# Mutating a minibinder against a TlpA family reductase

The starting design was an 84-residue minibinder that laid its fourth strand alongside a loop of its target, a TlpA family protein disulfide reductase from Rhodobacterales.

Target: MCRRSVLVGLAMPYLATPAEARPPFRLRSDPQQLLSPPILDEKGTTRYLDDFAGRVILLNIWATWCPPCREEMPMLERLEKRLGGADFAVLPLCIDDAGIGRGRQFYDEIGLDALPLYWAEPLRVQLALAFIGLPTTLLIDRQSREIGRLQGPFAWDSDDAVEQIVGAF

Starting binder: MRIKYRRIDKPLHFYFEDLEGRRVILAVRGVSEEEVELIKKIGEFFKRLYDEAESLEEQRRVFEEFKELVKRLGLMFWIIYENQ

Predicted complex (target, then binder):
Amino acid sequence: MCRRSVLVGLAMPYLATPAEARPPFRLRSDPQQLLSPPILDEKGTTRYLDDFAGRVILLNIWATWCPPCREEMPMLERLEKRLGGADFAVLPLCIDDAGIGRGRQFYDEIGLDALPLYWAEPLRVQLALAFIGLPTTLLIDRQSREIGRLQGPFAWDSDDAVEQIVGAF
Amino acid sequence: MRIKYRRIDKPLHFYFEDLEGRRVILAVRGVSEEEVELIKKIGEFFKRLYDEAESLEEQRRVFEEFKELVKRLGLMFWIIYENQ
Repeated sequence: MCRRSVLVGLAMPYLATPAEARPPFRLRSDPQQLLSPPILDEKGTTRYLDDFAGRVILLNIWATWCPPCREEMPMLERLEKRLGGADFAVLPLCIDDAGIGRGRQFYDEIGLDALPLYWAEPLRVQLALAFIGLPTTLLIDRQSREIGRLQGPFAWDSDDAVEQIVGAF
Repeated sequence: MRIKYRRIDKPLHFYFEDLEGRRVILAVRGVSEEEVELIKKIGEFFKRLYDEAESLEEQRRVFEEFKELVKRLGLMFWIIYENQ
């Protein structure tokens, strides 16, 4: 018990605790120029990462067959609804070999209607951005430079994520 | 002219959990339909070795050997990180 329980809050027994609140990124002090793969939008227009300059971008690399990728997509949509606009956008980049239609099919299956969708060829993504893990998420500043990178899923609609992302505005 | 089998659309998934509870999936892509059962059997062998391993170092070595074999077979892969 805790009388220490004191309300313990305290105490930490000593206490199992502290480091639960953690931002998703270890931000870079030296922003890195990015190589961009060709990125396709749902209209079939080819874009590049610097086409999104002027906004902070959360670039999320995912696949429809990647279970933790799928699990975090609703959180990314909530983040987009909360912060999307002149300062920020989520850029979900699907890398299914079969193309962008698989990503759209997944969005429809789970009822996502506010999250953007883009596609890029998997090998070009791996080569341009130098990684092989999924999901991988990059924080990109208004000048299209990488300032953070996270491998693995995260609670993107959490206060920790929101605070760090807004801090990059 | 020889007819080659089409490649499967979804990667083959091989699930690993280490002695500390960290879970990853090796998602092997580029497998042809005729190769599927062979690659599955290979993956089952490596998973058995991995699960029988008595240390993280041995588990890491088994995982690396499987990745190297996948590459030698001319296949590509992604690593899916399921937990932190």

Binder I79 and Y81 made backbone hydrogen bonds to the target's I132–L134 stretch. Binder K10, P11, H13, A27, W78 and I80 gathered around target W65, while binder R29 formed a salt bridge with target D97.

All structures and outcomes here were computed, not measured. Each design was compared with its parent, the best design up to that point. Mutations always refer to the binder.

## K10L+Y81K

K10 lay against target W65, and Y81 against target G133 and Q151. Predicted affinity with K10L+Y81K fell far below the parent's, and the model could not place the binder reliably. Lysine may be a poor substitute for a flat ring at 81, though K10L could share the blame.

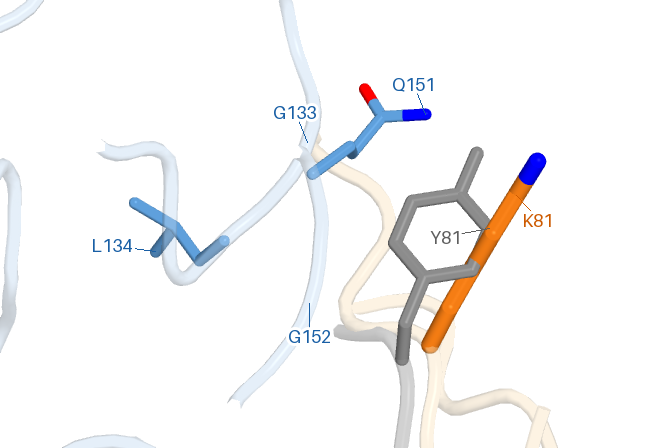
Y81K overlaid on the parent's pose near target G133, L134, Q151 and G152, with the old side chain gray, the new one orange and the target blue. Dashes in these pictures mark polar contacts in a single prediction; the text follows the consensus of the predictions, so the two can differ.

## R29Y+F77Y+Y81I

R29 paired with target D97, F77 touched target I132, and Y81 covered target G133 and Q151. This variant was predicted to perform far worse than the parent, with no dependable binding geometry. Removing both the positive charge at 29 and the ring at 81 is a plausible cause.

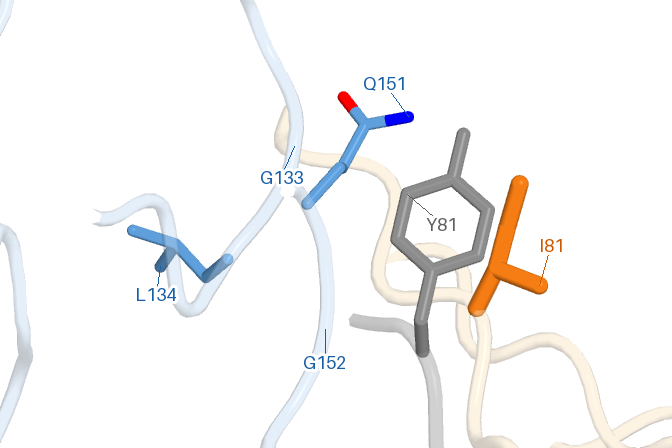
Y81I overlaid on the parent's pose beside target G133, L134, Q151 and G152.

## R29K+Y81F

R29 again started from its salt bridge to target D97, and Y81 from its seat on target G133 and Q151. The pair helped predicted binding and became the parent.

K29 kept the salt bridge. F81 retained the backbone bond to target L134 and added contact with target I132 and G152, while binder F77 and W78 lost touch with I132. A ring without a hydroxyl may sit better on this glycine-rich surface, but neither mutation was tested alone.

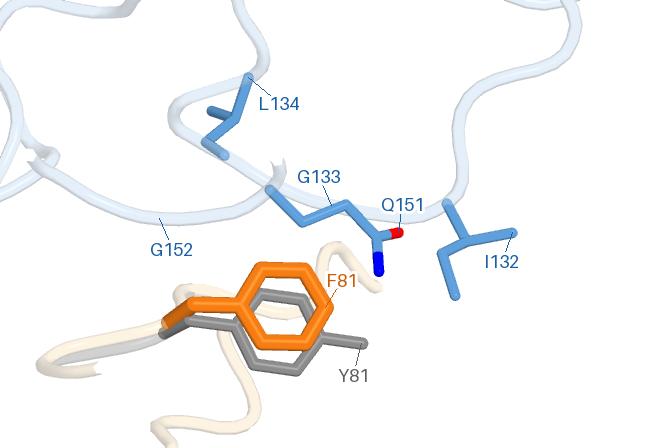
Y81F among target I132, G133, L134, Q151 and G152.

## K29E+W78Y

K29 paired with target D97, and W78 nestled among target W65, I95, Q126 and F131. With K29E+W78Y introduced, modelled binding weakened.

E29 only grazed W65 and D97, and Y78 no longer reached Q126. Binder R7 picked up a salt bridge to D97, but binder H13 and I25 lost target P67. Both charge repulsion at 29 and the smaller ring at 78 may have contributed.

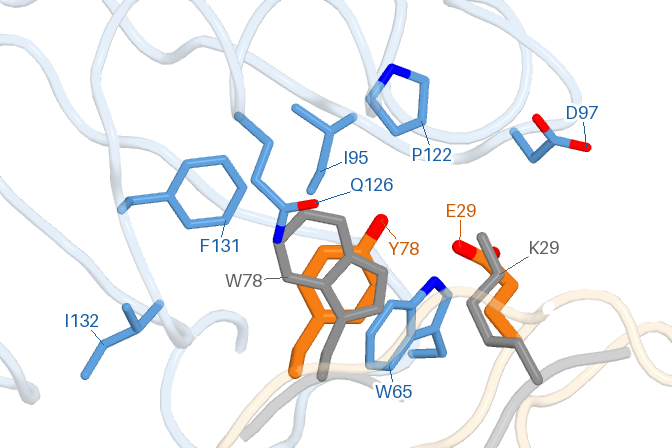
W78Y and K29E with target W65, I95, D97, Q126 and F131.

## W78Y+Q84S

W78 spanned target W65, I95, Q126 and F131, and Q84 hydrogen-bonded to the backbone of target P153. Computed affinity for this design trailed the parent's.

The binder shifted. S84 kept the hydrogen bond and touched target L150 and G152, while Y78 again missed Q126. That recurring loss suggests tryptophan fills this hydrophobic site better.

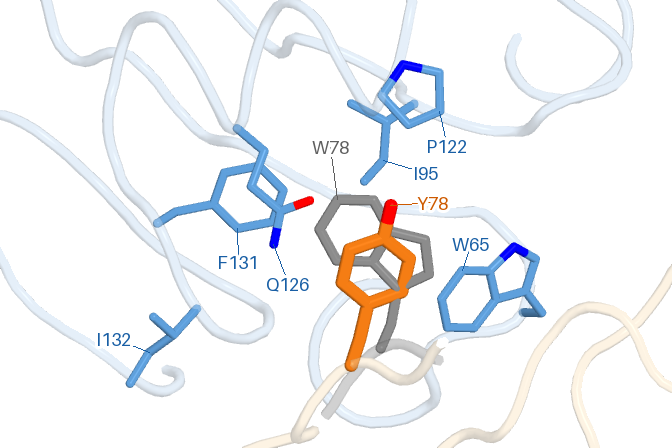
W78Y beside target W65, I95, Q126 and F131.

## D9E+I80P

D9 formed a salt bridge with target R102, and I80 rested on target W65, C66 and P68. The variant performed far worse than the parent in the prediction, which gave no trustworthy complex. Proline lacks a backbone NH and probably distorted the binding strand, though D9E may also have mattered.

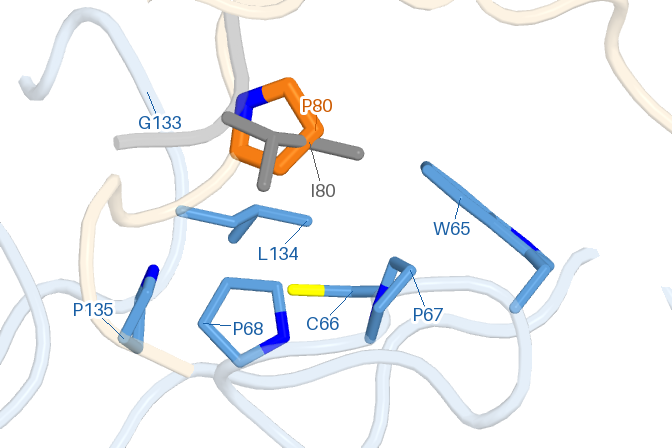
I80P overlaid on the parent's pose near target W65, C66, P68 and L134.

## I8Y+F77P

Neither I8 nor F77 had a stable target contact in the parent. Together, the mutations helped predicted binding and were carried forward.

The new residues made no lasting contact either, although binder K29 now leaned on target W65. The contacts do little to explain the gain.

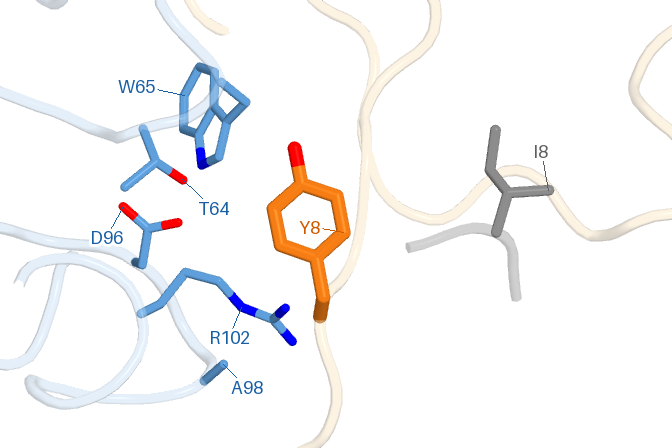
I8Y near target W65, D96 and R102, with the parent overlaid on the new pose.

## M1S+E82F

M1 made no consistent contact, and E82 brushed target P68 and P153. Introducing M1S+E82F weakened modelled binding.

F82 settled onto P68, but the binder moved: its I25, A27 and Q84 lost target P67, W65 and L150, respectively. The new ring may have gained its contact at the expense of the wider fit.

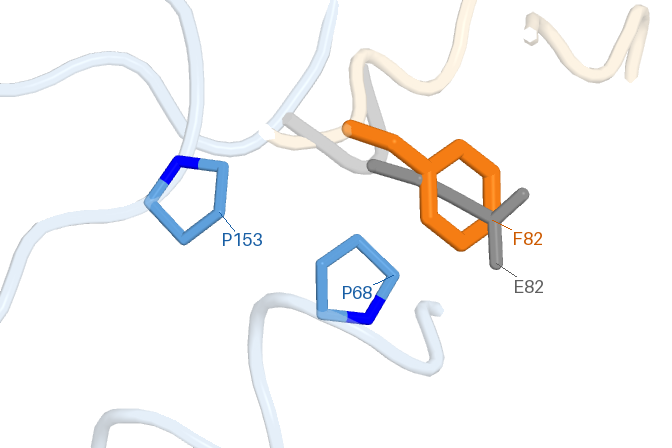
E82F beside target P68 and P153.

## R6S+Y15F+E82K

R6 lightly touched target D97, Y15 grazed target P67, and E82 skimmed target P68 and P153. Predicted affinity roughly equalled that of the parent, which stayed in place.

S6 and F15 made no persistent contacts, and K82 was as peripheral as E82. Charge at 82 seemed to matter little.

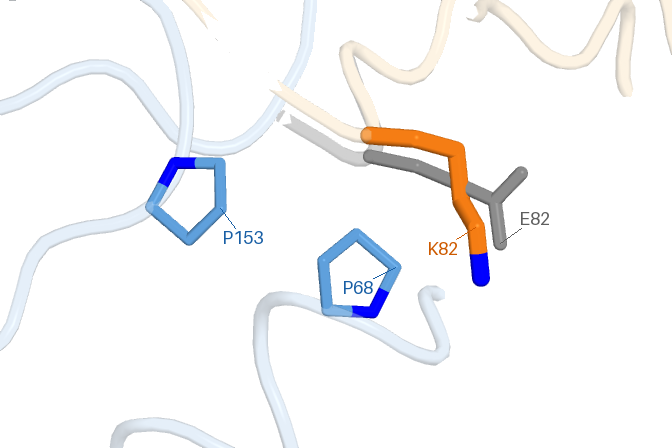
E82K next to target P68 and P153.

## I80K

I80 sat against target W65, C66 and P68. Its lysine variant was predicted to perform far worse than the parent, and no convincing arrangement emerged. This mutation came alone, and burying a charge against that nonpolar patch is the likely problem.

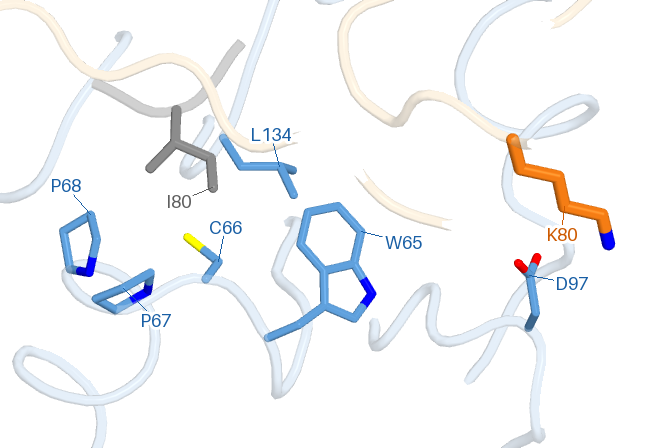
I80K overlaid on the parent's pose near target W65, C66, P67 and P68.

## K29Y+F81V

K29 touched target W65 and paired with target D97, while F81 covered target I132, G133 and Q151. The combination badly hurt predicted binding and left the binder's placement uncertain. As with R29Y+F77Y+Y81I, the charge and the ring vanished together, so their effects could not be separated.

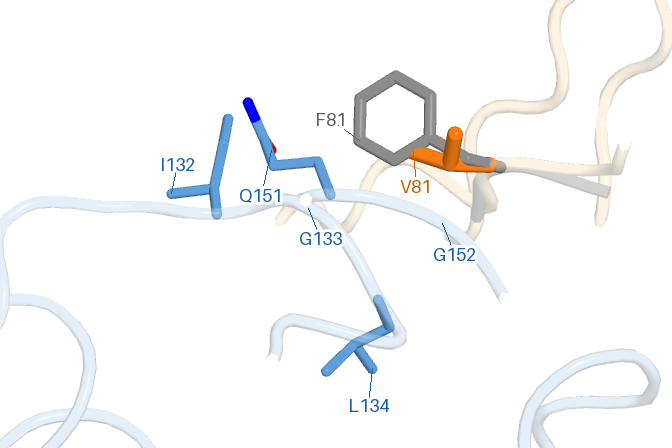
F81V with target I132, G133, L134, Q151 and G152.

## K67F

Binder K67, in the second helix, had no regular contact with the target. With K67F, modelled binding improved, making this the parent.

F67 stayed off the interface too. Elsewhere, binder Y8 met target D97, and binder D9 met target W65 while approaching the like-charged D96. The effect was presumably indirect, perhaps through the binder's own packing.

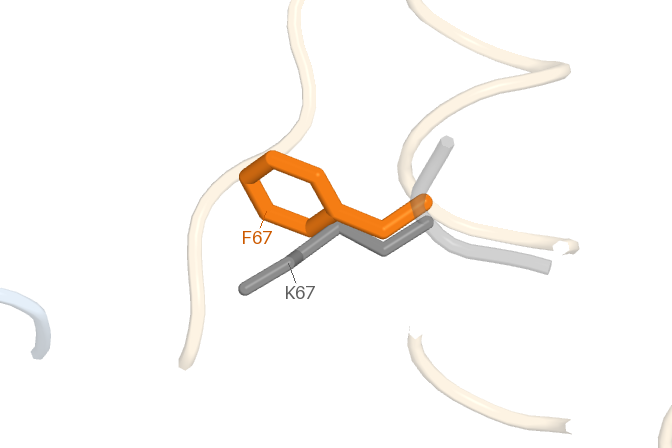
K67F, with no target residue close enough to draw.

## R2K+P11V+E54K

P11 lay against target W65, whereas R2 and E54 had no sustained contacts. Computed affinity with these mutations exceeded the parent's, and all were kept.

V11 only brushed W65, and K2 and K54 remained uninvolved. Binder R6 now touched W65, though near the positive target residues R70 and R102, and binder Y8 and D9 lost contacts around target D96 and D97. This mixed rearrangement offers no clear explanation.

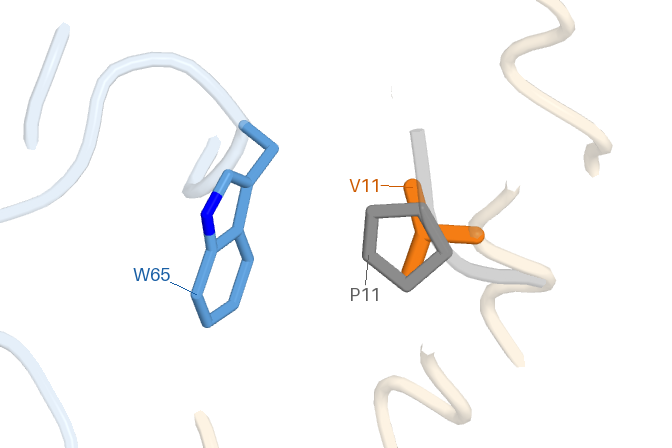
P11V beside target W65.

## I80F

I80 still rested on target W65, C66 and P68. The phenylalanine variant was predicted to perform far worse than the parent and could not be positioned with confidence. Being hydrophobic was apparently not enough, as the ring was probably too bulky for this spot.

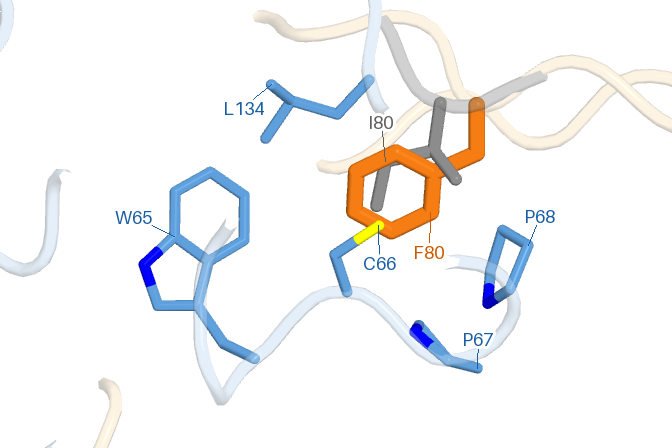
I80F near target W65, C66, P67 and P68.

## K29E+I80V

K29 contacted target W65 and D97, and I80 bridged target W65, C66 and P68. These mutations severely hurt predicted binding.

E29 lost the salt bridge, and V80 reached only P68. Binder F81 also lost target I132, and binder Q84 let go of target L150 and P153. Valine may be too short here, although the charge reversal could account for much of the drop.

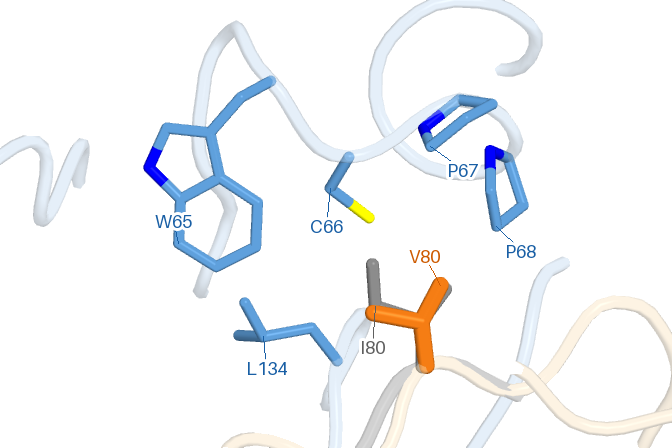
I80V near target W65, C66, P67 and P68.

## The final design

The best design combined R2K+I8Y+P11V+R29K+E54K+K67F+F77P+Y81F. It was predicted to bind far better than the start, with a confidently modelled interface.

Final binder: MKIKYRRYDKVLHFYFEDLEGRRVILAVKGVSEEEVELIKKIGEFFKRLYDEAKSLEEQRRVFEEFFELVKRLGLMPWIIFENQ

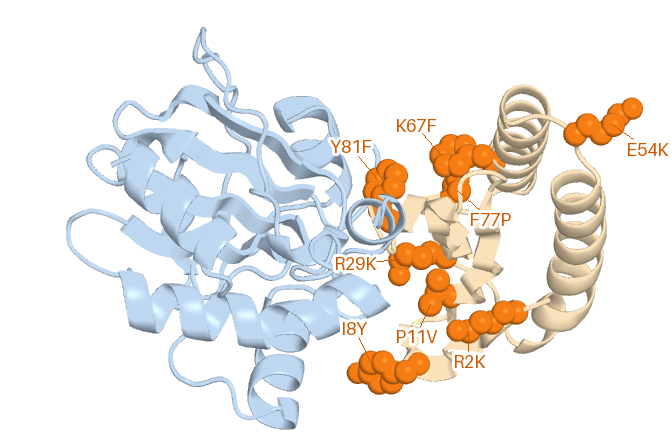
The final complex, with the target pale blue, the binder pale orange and mutated side chains as orange spheres.

## What the predictions favor

The predictions favor a binder strand whose backbone bonds to target L134 through positions 79 and 81. Along it, they prefer tryptophan at 78 for the site around target W65, I95 and F131, isoleucine at 80 against target W65, C66 and P68, and an aromatic ring at 81 over target G133 and Q151. A positive side chain at 29 complements target D97, while binder H13, I25 and A27 help cover target W65 and P67.

The clearest things to avoid are lysine or a bulky ring at 80. Proline or valine there, tyrosine at 78, a nonaromatic residue at 81, and glutamate or tyrosine at 29 also accompanied predicted losses, though always alongside other mutations. Positions away from the interface are worth exploring, as K67F showed.